# A nanobody against a Shewanella anti-sigma factor

An exposed phenylalanine projects from a helix of the target, an anti-sigma regulatory factor (Ser/Thr protein kinase) from Shewanella. The starting nanobody met this ring with CDR1 and CDR2, while CDR3 lay farther along the helix.

Target sequence: MNSIQLNLSQKIWSSKLLCAELEQFLQQNSVRTQQRFKVITCILEALSNVLEHTDSHLEQIVVILHCDQEIITIDLLDNSPYTPIDDQVDCPSPFSLSGRGLWIIQNWMDQMRFQASVAGTHLRLSLLR

Starting nanobody: QVQLVESGGGLVQPGGSLRLSCAASGFTLEDDFFVFVGWFRQAPGQGLEAVAAIWLFSGSIYYADSVKGRFTISRDNSKNTLYLQMNSLRAEDTAVYYCAAFFLTSDPRGLVRWYWGQGTLVTVSS

In silico complex, binder last:
């Protein structure tokens, strides 16, 4: 059972550095290529969604990636006010210019759950190994 | 501006082959900003399925289990073109096929960008 907390400072924020760190952690945990592809894509989508739709800055977001023998878990915590997901409209179709990221996450992850945290909002994504 | 244009779809018999092409313009397929390029498909009444992709930071290739061993993704950087060679086609491969690119931007407020082509229809039928 291993975990990594991602450093989201602007120095690490490039496609090569962030993706390489995630890939290395997932490879070290023997995650197969299809799941590494899904997990990295969904982390990037989730981060982009927070940055685009909240007042959070990159340094205020915590991303934890956890692997055990059965499940890969992504925890994204930000300091934005929690809004229950039941107040949201349905995810748009894949042909919509907006909302495609949430559709990808919903289809590629086994679970997606929003909940309140002490400091704000907690998104949990899970993928069965 | 970024454009992806698919071609090569058509009607083919079961067991046949097609090669899809995706011409990219407004960027190069070896640019450091890309996360992946790939092919997705949507059959009538079905959701969108990722078929094959090239993970650009590592060169790793993803295939859906349903196409593994039958489909081959490749690229020709001199032509800025992505290909999908589809062999041993089956009726369940009938779908609209989309080329897609996913990359990080330099603007953290608009972190990722998807580009999608308009799609090319593949019909596998007797």
């Amino acid at each position: 059972m291993n975990s990594i907390q991602l450093n989201l400072s602007q120095k690490i924020w490039s496609s090569k550095l962030l993706c390489a760190e995630l890939e290395q952690f997932l490879q070290q945990n023997s995650v197969r290529t299809q799941q590494r592809f899904k997990v990295i894509t969904c982390i990037l989508e989730a981060l982009s969604n927070v940055l685009e739709h909240t007042d959070s800055h990159l340094e205020q977001i915590v991303v934890i990636l956890h692997c055990d023998q059965e499940i890969i878990t992504i925890d994204l915590l930000d300091n934005s006010p929690y809004t229950p997901i039941d107040d949201q409209v349905d995810c748009p179709s894949p042909f919509s210019l907006s909302g495609r990221g949430l559709w990808i996450i919903q289809n590629w992850m086994d679970q997606m759950r929003f909940q309140a945290s002490v400091a704000g909002t907690h998104l949990r994504l899970s993928l069965l190994r | 501006q970024v454009q992806l244009v698919e071609s090569g779809g058509g009607l083919v018999q079961p067991g046949g082959s097609l090669r899809l092409s995706c011409a990219a313009s407004g960027f190069t397929l070896e640019d450091d900003f890309f996360v992946f390029v790939g092919w997705f498909r949507q059959a009538p009444g079905q959701g969108l399925e990722a078929v094959a992709a090239i993970w650009l930071f590592s060169g790793s290739i993803y295939y859906a289990d349903s196409v593994k061993g039958r489909f081959t993704i490749s690229r020709d950087n001199s032509k800025n073109t992505l290909y999908l060679q589809m062999n041993s086609l089956r009726a369940e491969d009938t779908a609209v096929y989309y080329c897609a690119a996913f990359f990080l931007t330099s603007d953290p407020r608009g972190l990722v960008r998807w580009y999608w082509g308009q799609g090319t229809l593949v019909t596998v039928s007797s």

All structures and outcomes here come from a structure prediction model, and real binding may differ. Residues are numbered sequentially along each chain, not by an antibody scheme, and all substitutions are in the binder.

## CDR3 along the target helix

In trial 1, F102→L left predicted affinity about the same. The phenylalanine had rested on target T41, L44 and E45, whereas leucine only grazed T41 and L44. The ring's fuller coverage appeared dispensable, but the substitution was not kept.

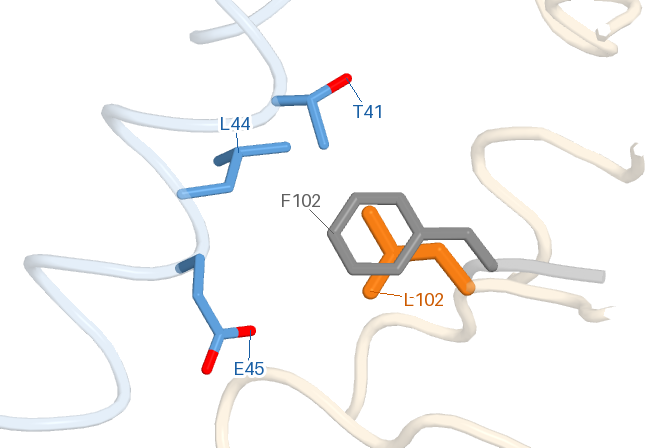
F102→L beside target T41, L44 and E45, with the old side chain gray, the new one orange and target residues blue. Only one of the repeated predictions is pictured each time, with dashes for its possible hydrogen bonds; the description keeps to bonds found in a majority of the models.

Trial 2, V112→W, made no appreciable difference to predicted binding. Tryptophan kept valine's contact with target L44 and its backbone hydrogen bond to S48, and reached target W13 and C19. Binder V35 lost target L44, so gains and losses may have balanced. Valine stayed.

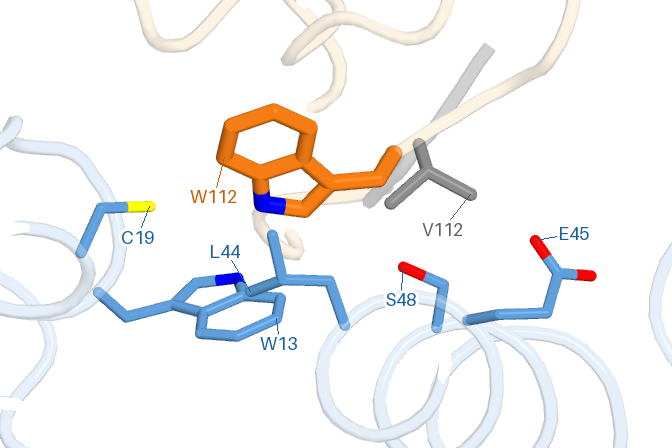
V112→W with target W13, C19, L44 and S48.

With L104→I, trial 3 was expected to bind much like the start. The side chain traded target S15 for W13, while binder D32 lost its salt bridge to target K16. Leucine was retained.

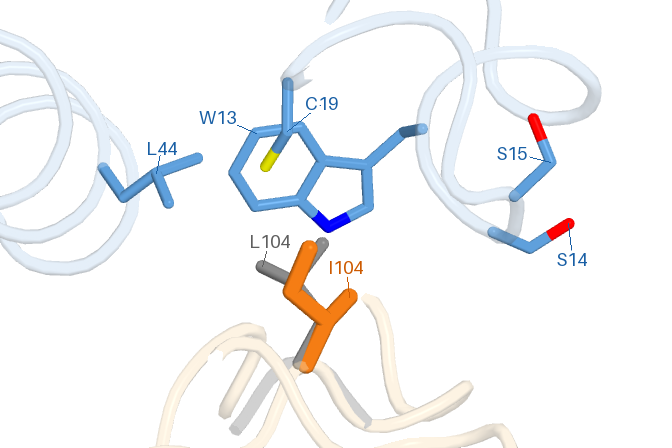
L104→I near target W13, S14 and S15.

In trial 4, R109→F left predicted affinity level. Arginine had hydrogen-bonded to the backbone of target L51 and T54, which a phenyl ring cannot do, and the replacement merely brushed L51. Those bonds seemed to add little, and the start remained the working design.

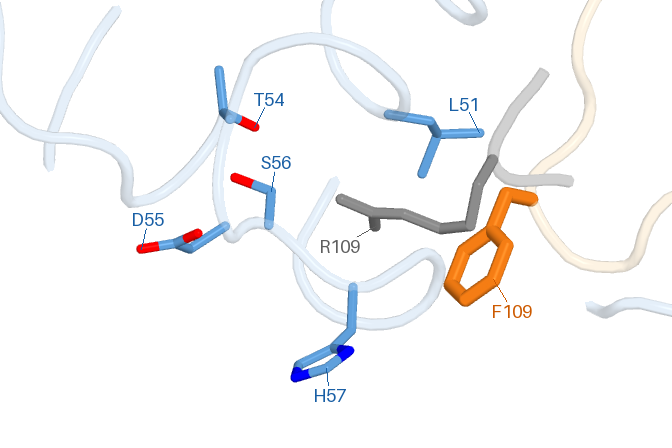
R109→F alongside target L51, T54 and S56.

## CDR1 and CDR3 at the edges of the site

Trial 5 introduced F34→L in CDR1, and predicted affinity increased. Phenylalanine had made no steady target contact and leucine only skimmed target S15, so the contacts do not explain the gain. This variant became the working design.

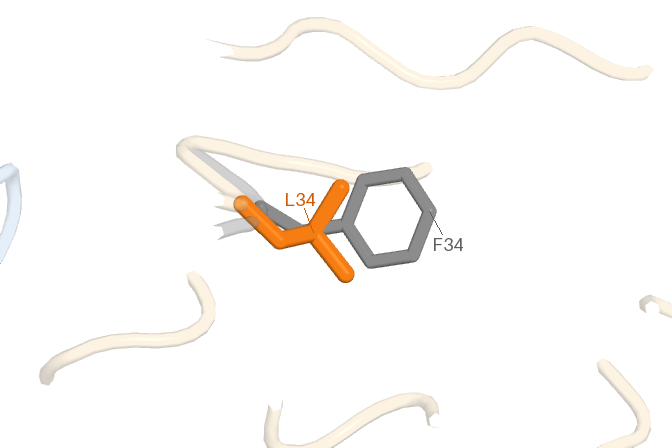
F34→L, with no target residue close enough to be drawn.

Trial 6 applied L104→I to this background, and predicted binding was essentially unchanged. Leucine now lay against target W13, S14, S15 and L44, of which isoleucine kept W13 and L44. The pose shifted, bringing binder F40 and A50 onto the target's exposed phenylalanine, F37, perhaps in compensation. Leucine stayed.

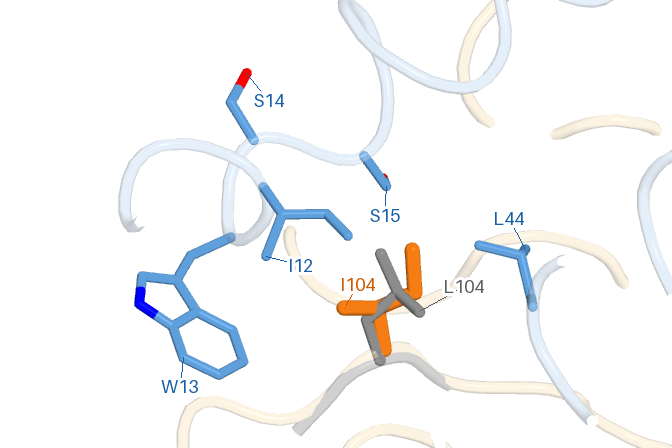
L104→I among target W13, S14, S15 and L44.

R109→G, in trial 7, gave neither a stronger nor a weaker predicted binder. Glycine gave up the hydrogen bonds to target L51 and T54 for a faint contact with E52, again suggesting that they mattered little. It was not adopted.

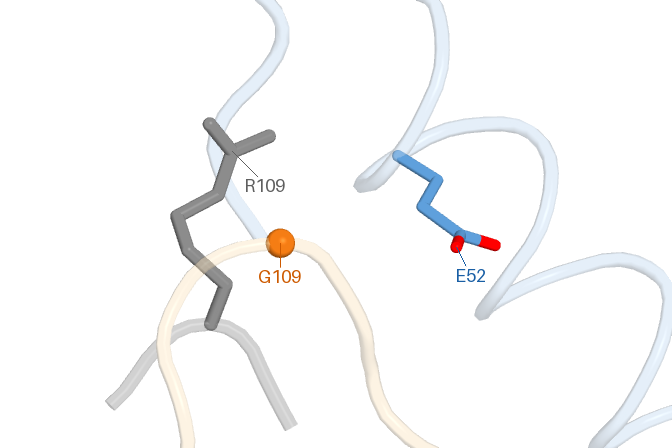
R109→G near target E52, with the old binder laid onto the new pose.

Trial 8 made the CDR1 substitution D32→Q, and predicted affinity held steady. Aspartate had formed a salt bridge with target K16 and a backbone hydrogen bond to S15, while neutral glutamine scarcely reached K16. The charge pair appeared optional, though aspartate remained.

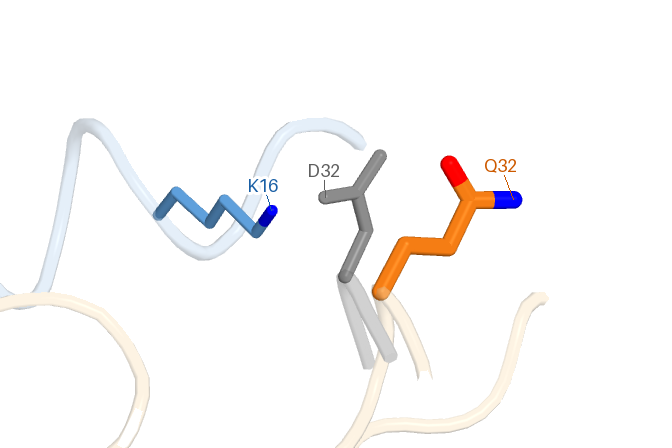
D32→Q next to target K16.

## Around target F37

Trial 9 combined A53→Y and W55→L in CDR2 and was predicted to bind worse. Both positions still touched target F37, but position 55 lost target I40, and binder V112 lost its hold on target S48. Crowding by tyrosine or loss of the broad tryptophan ring could have been responsible. Neither was tested alone, and both were discarded.

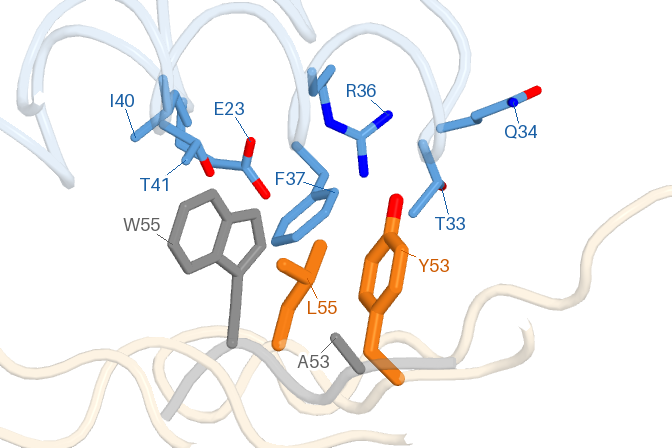
A53→Y and W55→L around target F37 and I40.

Trial 10 combined F36→W and W55→F and was predicted to bind better. Binder W36 stayed against target F37 and added a hydrogen bond to T41, which its indole NH can donate. Binder F55 kept target F37 and exchanged I40 for E23 and R36, while binder S58 gained a hydrogen bond to target E23. Adding polar bonds while preserving aromatic packing may have helped, though neither substitution can be credited separately. Both entered the working design.

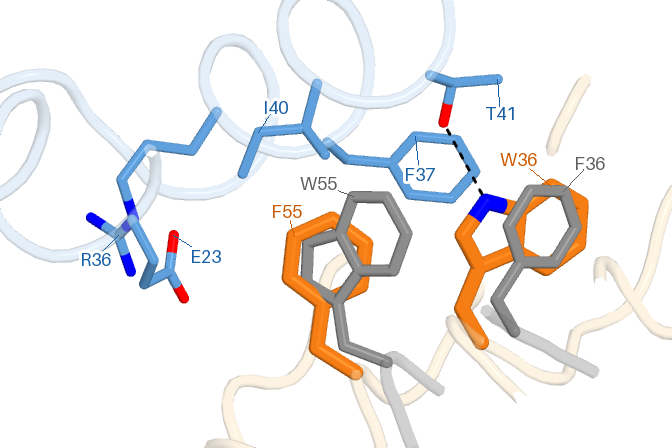
F36→W and W55→F with target E23, R36, F37, I40 and T41.

## CDR3 over target L44 and S48

With L111→G, trial 11 was expected to be a stronger binder. Leucine had lain against target L47 and S48, with a backbone hydrogen bond to S48, whereas glycine only grazed target W13, S48 and E52. In CDR1, however, binder F33 gained target W13, and binder D32 and L34 formed backbone hydrogen bonds with target S15. Removing the side chain may have let the loops settle differently. Glycine was carried forward.

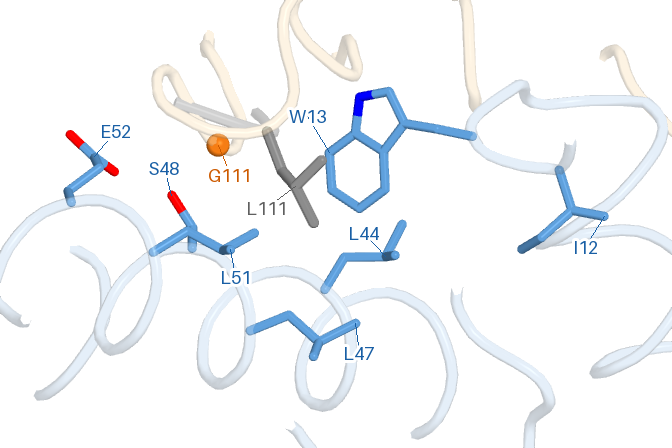
L111→G amid target W13, L47, S48 and E52.

Trial 12 tested F102→W, and predicted affinity decreased. Tryptophan covered target T41, L44 and E45 as before and added a hydrogen bond to E45. But binder V35 lost target L44, and binder W116 lost target P94 and F95. Since leucine had been tolerated earlier, extra bulk may have disturbed the surrounding fit. Phenylalanine was kept.

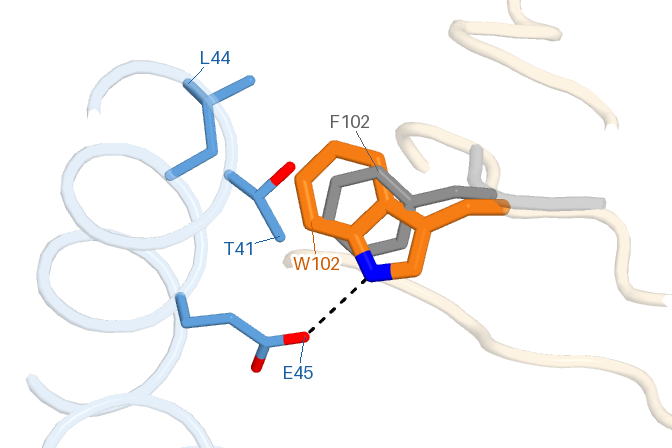
F102→W against target T41, L44 and E45.

## The target loop around W13

In trial 13, F33→G had little effect on predicted binding. The ring's contacts with target W13 and S14 gave way to a light touch on S15, while binder W114 regained target T41. The ring seemed inessential, but the working design retained it.

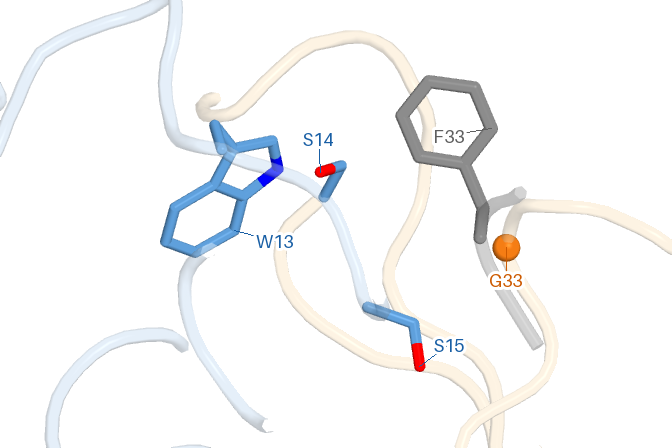
F33→G beside target W13, S14 and S15.

The CDR3 substitution P108→R, in trial 14, gave a weaker predicted binder. Proline had nestled against target Q10, W13 and L58, while arginine made only a backbone hydrogen bond to Q10. Binder F33 also lost target W13. A compact, rigid ring probably suited this largely nonpolar patch better than a long, charged chain, and proline stayed.

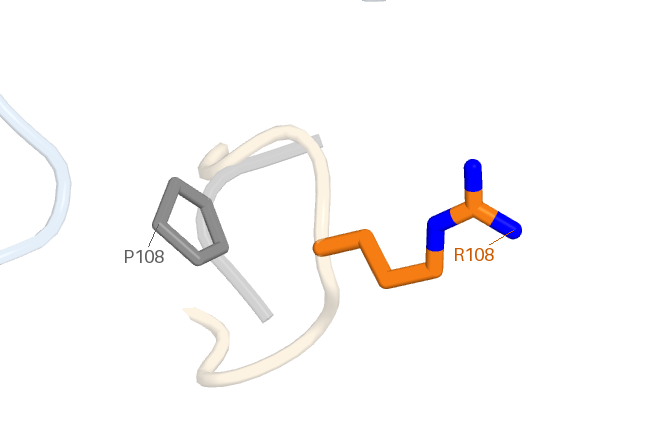
P108→R, with the old binder laid onto the new pose and no target residue close enough to be drawn.

## CDR2 and CDR1 on the target helices

Trial 15, F57→N, was predicted to bind about as well as the working design. Phenylalanine had spanned target S15, C19, A20 and E23, whereas asparagine met only K16. The contacts do not explain why that loss was tolerated. The substitution was set aside.

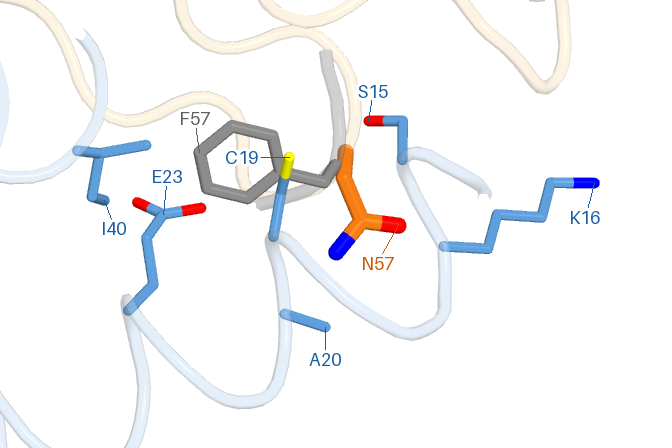
F57→N near target S15, K16, C19, A20 and E23.

In trial 16, W36→Y brought no clear change in predicted affinity. Tyrosine preserved both the packing against target F37 and the hydrogen bond to T41, suggesting that either polar aromatic could serve. Tryptophan remained.

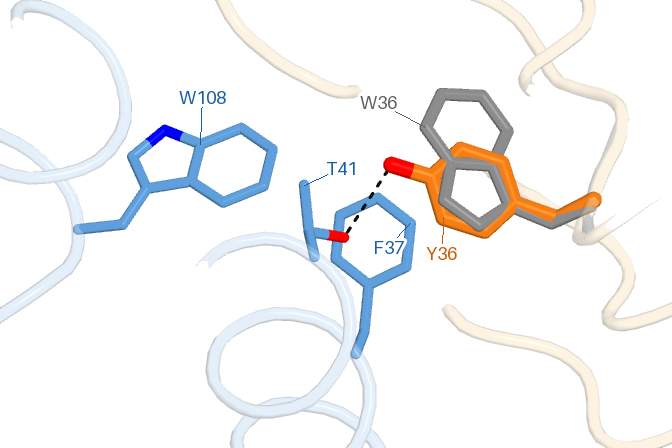
W36→Y with target F37, T41 and W108.

## The whole interface

The best design came from trial 11 and carried F34→L, F36→W, W55→F and L111→G. It was predicted to bind far better than the start, with a confidently modelled interface.

Final nanobody: QVQLVESGGGLVQPGGSLRLSCAASGFTLEDDFLVWVGWFRQAPGQGLEAVAAIFLFSGSIYYADSVKGRFTISRDNSKNTLYLQMNSLRAEDTAVYYCAAFFLTSDPRGGVRWYWGQGTLVTVSS

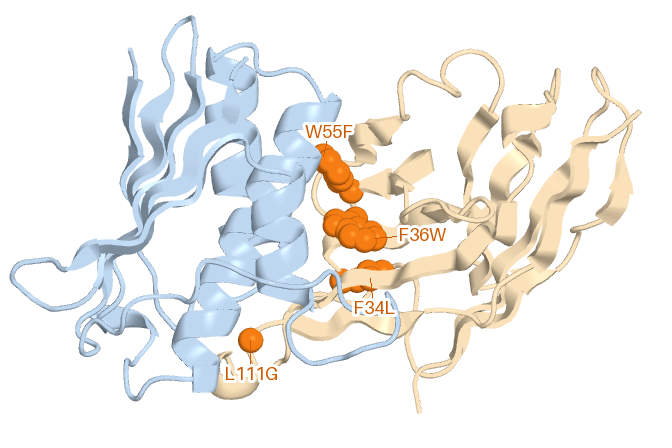
The final complex, with the target pale blue, the binder pale orange and side chains that differ from the start as orange spheres.

The predictions favored aromatic side chains around target F37: tryptophan or tyrosine at binder position 36, able to hydrogen-bond to target T41, together with phenylalanine at binder position 55. They also favored leucine at 34, glycine at 111, and proline at 108 against the target's W13 patch. Binder positions 102, 104 and 112 covered target L44 and accepted some variation among hydrophobic side chains. Binder W114 and W116 extended the interface to target I104 and F95 but were never varied.

The charges of binder D32 and R109 and the rings of binder F33 and F57 were individually replaceable at little predicted cost. The predictions argued against tryptophan at 102, arginine at 108, and tyrosine at 53 paired with leucine at 55.